# A nanobody on the strands of a DUF930 protein

The surface we are looking at is made mostly of beta strands, with a few loop residues around them. It belongs to a DUF930 domain-containing protein from Stappiaceae, and it offers a binder small nonpolar residues interspersed with tyrosines and charged side chains.

Here is the target: MRSNVDGVGHSRLQFCALEAMEQVGTYTQELRPDRLVPYALKTTVQNGLELYAPAGAVRSQGNWYELAYRCLLNEAGDRVMDFQFVLGPPVPENLWDDHGLAAVH

And here is our starting nanobody: QVQLQESGGGLVQPGGSLRLSCTASESINSLRYMGWYRQISGKERELVARIIPLIGYTDYSDSVKGRFTITRDNTKNTVYLQMNSLKRGDTAVYYCNAVKVVNFKATDIWGQGTQVTVSS

Structure prediction before any mutation:
Amino acid sequence: MRSNVDGVGHSRLQFCALEAMEQVGTYTQELRPDRLVPYALKTTVQNGLELYAPAGAVRSQGNWYELAYRCLLNEAGDRVMDFQFVLGPPVPENLWDDHGLAAVH
Amino acid sequence: QVQLQESGGGLVQPGGSLRLSCTASESINSLRYMGWYRQISGKERELVARIIPLIGYTDYSDSVKGRFTITRDNTKNTVYLQMNSLKRGDTAVYYCNAVKVVNFKATDIWGQGTQVTVSS
């Protein structure tokens, strides 16, 4: 059962996604992020302690917006040390189903 | 308004190299994308290469992978396209493009275009 102790990649995605939603919500009063899919339009990339989401999506009030971010983690992978993002335009609704982007919970 | 200043281009023989540059009038760190499209005569404009300036992530069309390299210099608000191993099929007008998102709307900004001709 050694695969269960290797949750570092999974946990890193979770910590970075939570940071992403917090950063977006702090950046603008117009969004209230409640869901993030890091790999919505492109696969995430990990390089050492850095996690890149070049084409993620963040949900706010029933709409999805493109989000690109870089997330730097500590060595343990449980704390975000640095974070940068760029908000994009709305994801076209016709792409939501194919990319697992639900309008509601 | 974001303005783009292009330079580079010209006439080169097959197998040769050229470097294009494009400088934005404001910080490129706020741009969603910056890069180049090209228009080959008789065809529609197509992506060549782009970068997300803040995070350094790059995309290339299949036709240029391994031959072209896009880089950025955030302190000069400039991106560069190094074009190596040029082929006659690379002859086109190359347009610098930037994508800025304001109030959740994407706006494309285009340069005036730079001719690249690959001919013997």

We number each chain sequentially, without an antibody numbering scheme. Every structure and outcome here is a computer prediction, and none has been measured at the bench. A script chooses the mutations and applies them to the best design so far, which we call the incumbent.

At the start, all three of the binder's CDR loops reach the target. In CDR1, R32 pairs with target E66. CDR2 lays a run of hydrophobic side chains across the surface, and in CDR3, F104 rests against target E30, L31 and Y65.

## The hydrophobic run of CDR2

Our first variant combines L31M, I55N and V101S, and predicted affinity falls sharply. In the starting design, binder L31 only grazes target V86, I55 leans on target R70, and V101 covers target G88. The variant cannot be placed reliably on the target, so we have no new contacts to read. Making contacting side chains polar may be the trouble, but with a mutation in each CDR we cannot assign the blame.

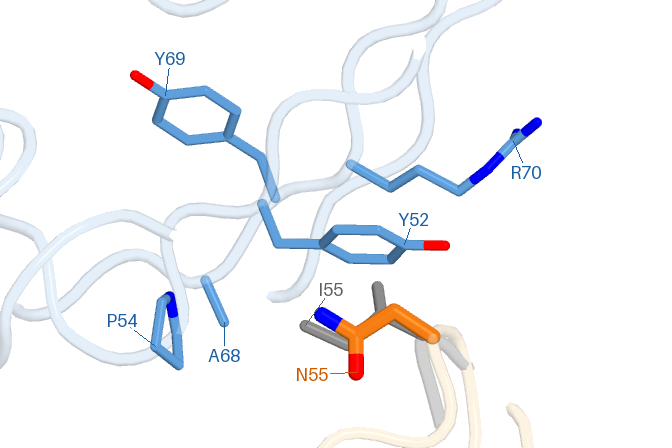
I55N, overlaid on the earlier design's pose, with the old side chain in gray, the new one in orange, and target Y52, P54, A68, Y69 and R70 in blue. These views use one predicted model apiece and draw its polar contacts as dashes; the text goes by what most predictions agree on, which may be fewer bonds.

Next come I52L, P53V and Y57F, all in CDR2, and this variant is predicted to bind much more weakly. Binder I52 and Y57 both lie against target P54 in the incumbent, while binder P53 makes no lasting contact. After the mutations, no dependable binding position emerges. Proline restricts the backbone, so replacing it could loosen the loop, although either of the other changes may contribute.

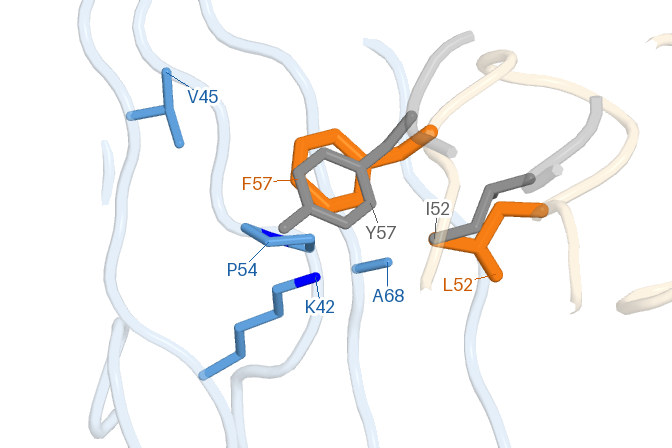
Y57F and I52L beside target K42, V45, P54 and A68.

Now take I55N alone: it is expected to hurt badly. Isoleucine rests against target R70, whose charged tip sits on a hydrocarbon stem, and with asparagine the docking becomes uncertain. The two side chains are similar in size, so I infer that the site favors isoleucine's nonpolar character or its branched shape. This mutation could account for the first variant's loss, though that does not clear its companions.

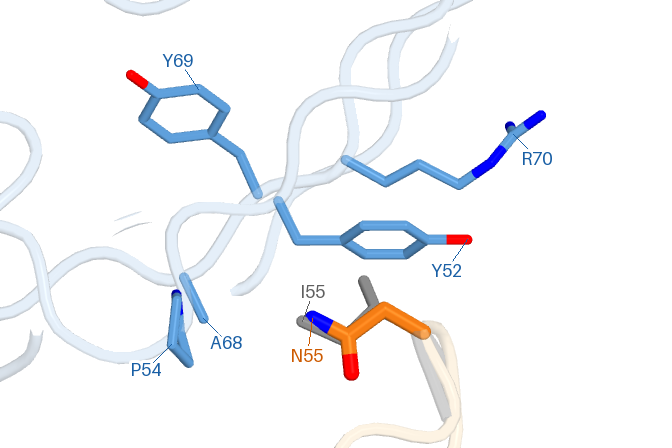
I55N on the earlier design's pose, among target Y52, P54, A68, Y69 and R70.

With L31I, L54Q and Y57L, predicted binding is weaker. Binder L31 is marginal to the interface, but L54 lies along target Q84, F85 and V86, and Y57 meets target P54. The new side chains cannot be located with confidence. Aromatic rings often sit well against proline, so losing the ring at 57 is one plausible cost among several.

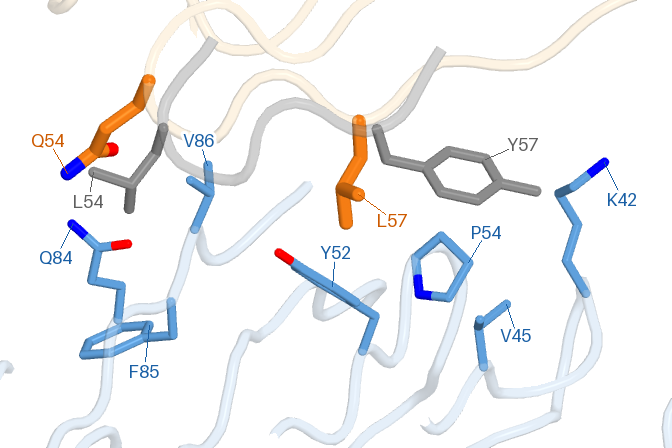
Y57L and L54Q with target K42, V45, Y52, P54 and Q84 through V86.

We return to binder position 55 with I55P, and predicted affinity drops steeply. Where isoleucine meets target R70 in the incumbent, the variant has no well-defined complex at all. Proline is nonpolar too, so that property is evidently not enough. Its ring reaches less far and may bend CDR2 out of shape.

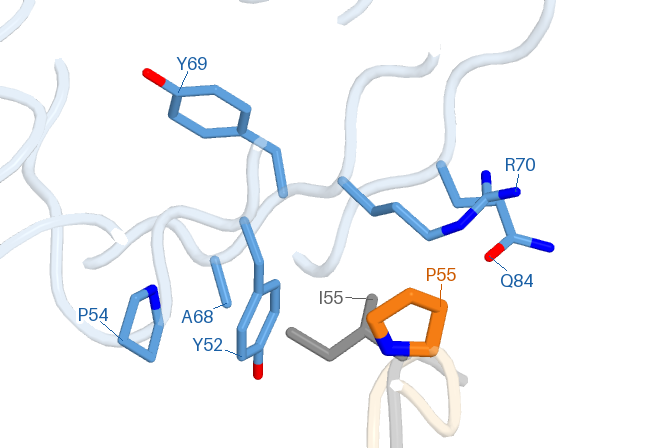
I55P near target Y52, P54, A68, Y69, R70 and Q84.

The combination of L54T, I55Y and V101H is predicted to bind far more weakly. It replaces the aliphatic side chains facing target Q84 through V86, R70 and G88, respectively, and leaves the binder's placement unresolved. The new rings may be too bulky, or threonine too polar, but we cannot separate those possibilities. The starting design is still the incumbent.

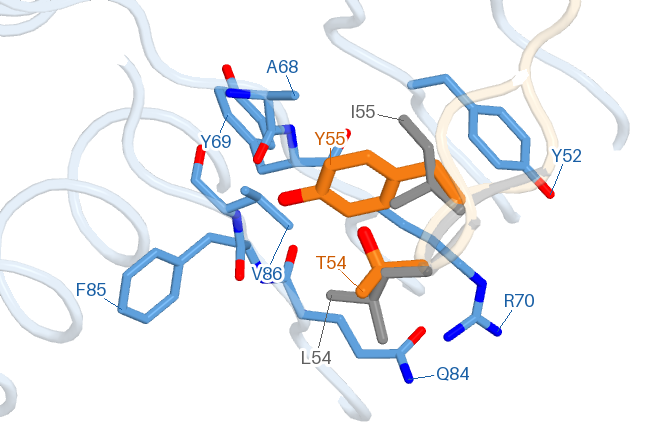
I55Y and L54T, superimposed on the earlier design's pose, with target Y52, A68 through R70, and Q84 through V86.

Now consider L54K by itself: predicted affinity rises. Leucine touches target Q84, F85 and V86, and lysine keeps Q84 and V86 while giving up F85. No salt bridge appears, so the contacts do not explain the gain. Perhaps the position is partly exposed, letting lysine lay its stem along the strand with its charge in water. We carry L54K forward.

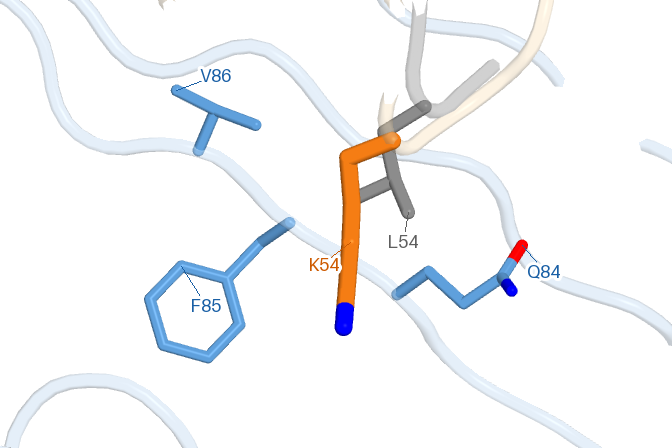
L54K against target Q84, F85 and V86.

On that background, T58P is expected to help. Neither threonine nor proline at this CDR2 position makes steady contact with the target, but the neighbors shift: binder Y57 gains target V45, and binder I55 loses target A68. The benefit therefore looks indirect, possibly because proline holds the backbone in a useful shape. The incumbent now carries L54K and T58P.

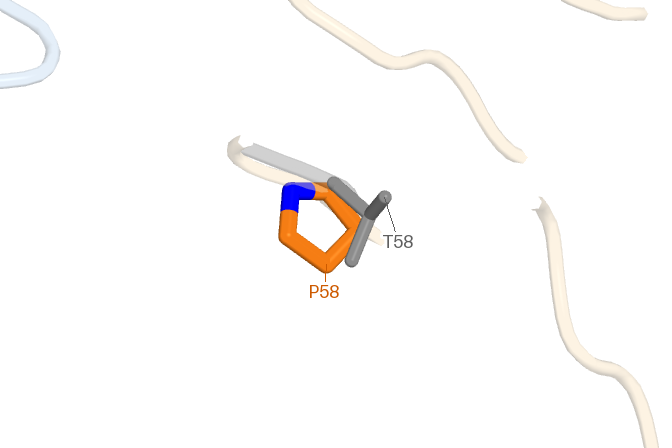
T58P, with no target residue close enough to be drawn.

The next variant brings I55L, Y57W and A106F, and predicted binding is much weaker. In the incumbent, binder I55 nestles among target Y52, Y69, R70 and Q84, and binder Y57 lies on target V45, Y52 and P54. Over in CDR3, A106 just brushes target P89. The variant finds no convincing fit. Crowding is a reasonable guess, since two side chains grow and the third moves its branch point.

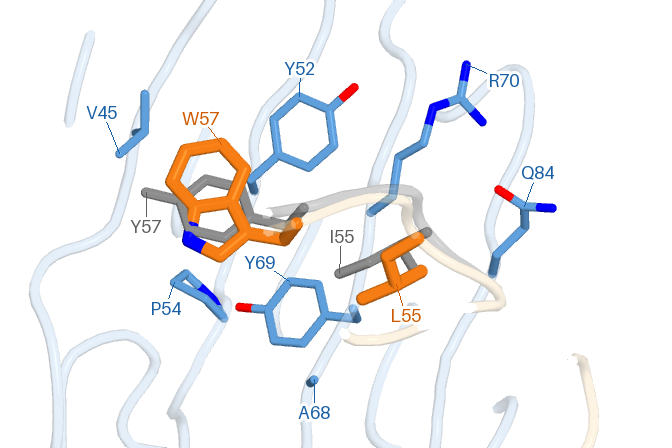
I55L and Y57W among target V45, Y52, P54, A68 through R70, and Q84.

## Around target E66 and K42

Moving to CDR1, we try R32K, and predicted affinity falls a long way. Arginine forms a salt bridge with target E66 and a hydrogen bond to the backbone of target P54. Lysine keeps the charge, yet the modelled complex becomes unreliable. Positive charge alone is apparently insufficient here. Lysine is shorter and lacks arginine's broad, flat end, which may matter for reaching and covering this site.

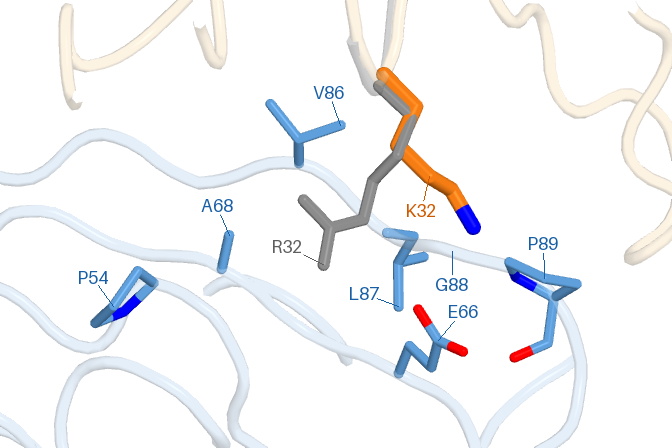
R32K, laid onto the earlier design's pose, near target P54, E66, A68 and V86 through P89.

Together, R32H, I55K and D59F are expected to hurt severely. They remove the arginine that engages target E66 and P54, put a charge where binder I55 meets target R70, and take away the aspartate that pairs with target K42. No trustworthy arrangement takes their place. Repulsion from R70 and the lost salt bridges are all candidate causes, and this variant isolates none.

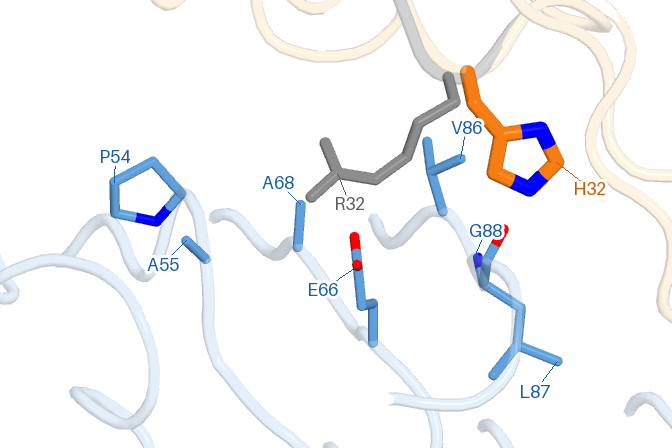
R32H on the earlier design's pose, with target P54, A55, E66, A68 and V86 through G88.

D59E leaves predicted affinity essentially unchanged. At this end of CDR2, aspartate and glutamate both form a salt bridge with target K42. A flexible lysine on a loop can presumably accommodate the extra methylene. With nothing gained, the incumbent keeps D59.

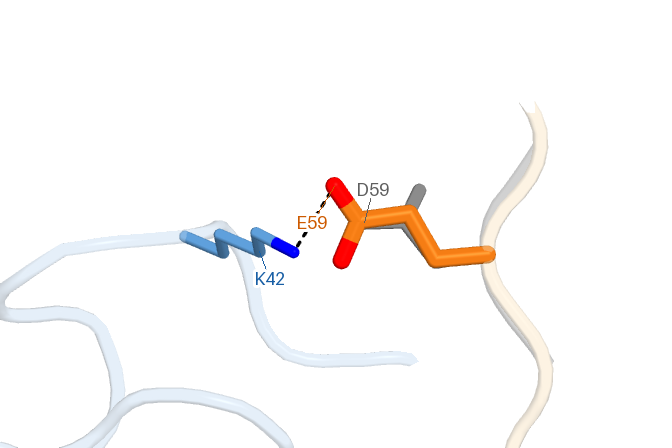
D59E opposite target K42.

Now we combine R32Y, Y57F and A106S, and the variant is predicted to bind far more tightly. Binder position 32 gives up its salt bridge and its bond to the target P54 backbone. Instead, tyrosine hydrogen-bonds to target E66 and spreads over V86, L87 and G88. Glycine has no side chain, so it can leave room for a ring to lie close to the strand.

Binder F57 keeps target V45, Y52 and P54, so those contacts do not need the hydroxyl. Binder S106 sits more firmly on target P89 than alanine does, and binder I52 and I55 both pick up target A68. Y32 shows the most visible change, but the credit belongs to the set, and all three mutations enter the incumbent.

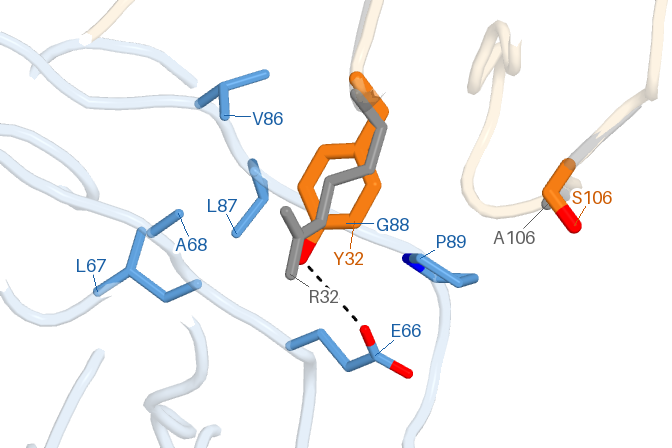
R32Y and A106S with target E66 through A68 and V86 through P89.

## Over target A68 and the neighboring V86 strand

With I52E, predicted affinity falls. This CDR2 isoleucine spans target P54 and A68, whereas glutamate keeps only P54. Binder Y32 gains target P89, but that does not compensate. A carboxylate is costly to draw out of water, and proline and alanine offer it no charged partner, which probably contributes to the loss.

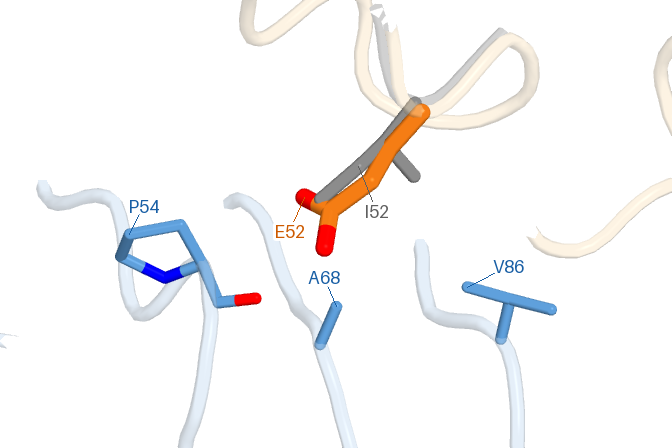
I52E near target P54, A68 and V86.

K54F makes predicted binding much weaker. Phenylalanine touches target Q84 and V86 just as lysine does, so the local contacts do not tell us why. Nearby, though, binder I52 loses target A68. My inference is that the rigid, bulky ring nudges CDR2 out of its close fit.

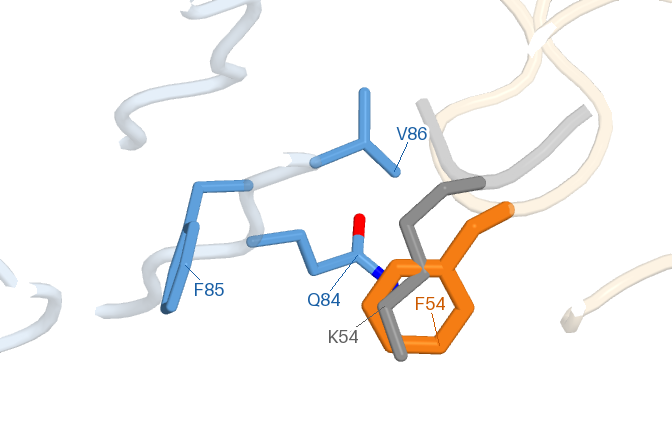
K54F alongside target Q84, F85 and V86.

At the same position, K54V is predicted to bind about as well as the incumbent. Valine keeps target V86 but no longer reaches Q84. Meanwhile binder Y32 gains target P89, and binder I55 loses target A68. So position 54 does not seem to require a charge, and avoiding a large hydrophobic group may matter more. K54 stays.

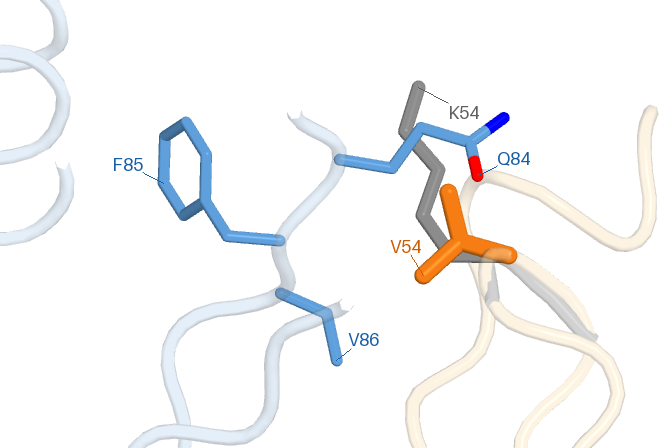
K54V facing target Q84, F85 and V86.

When Y32L, K54L and F57I come together, predicted affinity falls heavily. Binder L32 still covers target V86 and G88, but loses L87 and the hydrogen bond to E66. Binder L54 keeps target Q84 and trades V86 for F85. Binder I57 retains target P54 while letting go of V45 and Y52, and binder I55 shifts from target A68 and Q84 toward P54. These aliphatic side chains seem unable to cover what the rings cover, though we cannot divide the loss among the mutations.

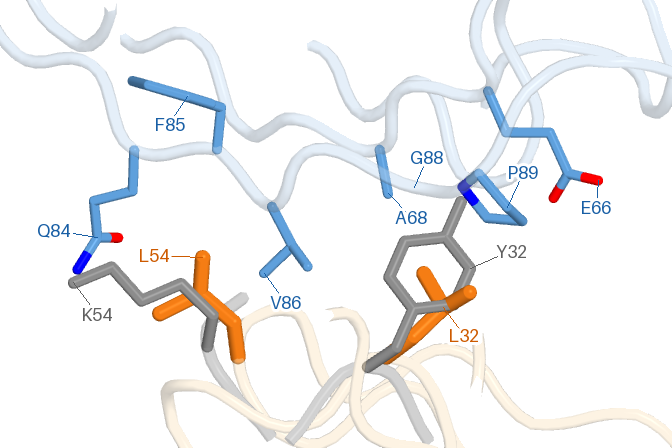
Y32L and K54L with target E66, A68, Q84 through V86, G88 and P89.

I52T is predicted to bind more weakly than the incumbent. Isoleucine's contacts with target P54 and A68 give way to a glancing touch on V86. Binder K54 also loses target Q84, while Y32 gains target P89. Threonine is branched like isoleucine but smaller and more polar. Read alongside I52E, this suggests that the site needs enough nonpolar surface to span target P54 and A68.

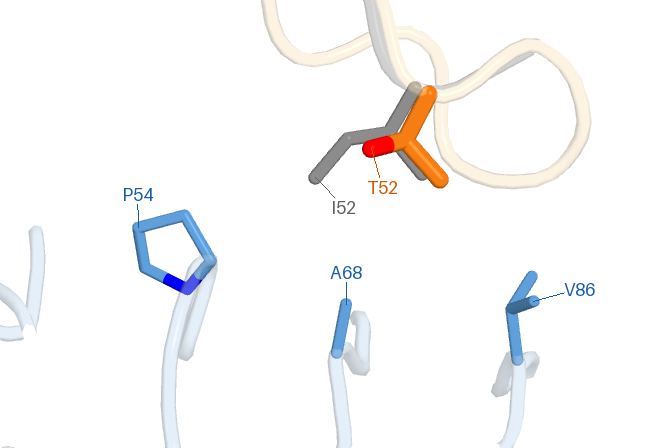
I52T beside target P54, A68 and V86.

## The whole interface

The best design overall carries R32Y, L54K, Y57F, T58P and A106S. Its predicted binding is far stronger than that of the starting nanobody, and its interface is modelled with confidence.

Here is its sequence: QVQLQESGGGLVQPGGSLRLSCTASESINSLYYMGWYRQISGKERELVARIIPKIGFPDYSDSVKGRFTITRDNTKNTVYLQMNSLKRGDTAVYYCNAVKVVNFKSTDIWGQGTQVTVSS

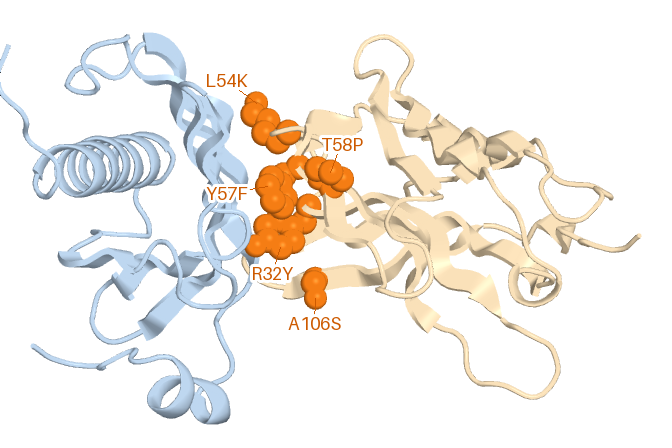
The final complex, with the target in pale blue, the binder in pale orange, and the side chains that differ from the start as orange spheres.

So what does this target want from a binder? In CDR1, the predictions favor a side chain at 32 that combines a flat face with a polar tip reaching target E66. Tyrosine does this in the best design, where it arrives together with F57 and S106, while lysine is a poor substitute even for arginine.

In CDR2, they favor isoleucine at 52 over target P54 and A68, and isoleucine at 55 against target A68, Y69, R70 and Q84. The preferred designs keep an aromatic ring at 57 on target V45, Y52 and P54, with proline at 58 beside it. Position 54 accepts lysine or valine, and either acid at 59 pairs with target K42. Binder R50 remains close to that same lysine, a like-charge pairing that no variant tests.

In CDR3, V101 covers target G88 and P89, S106 meets P89, and F104 lies among target E30, L31, Y65, L87 and P90. None of these positions is mutated alone, so the case for them rests mainly on the modelled contacts.

The predictions argue against glutamate or threonine at binder position 52, asparagine or proline at 55, and phenylalanine at 54. Overall, they favor nonpolar side chains closely fitted to these strands, with polar partners placed at target E66 and K42.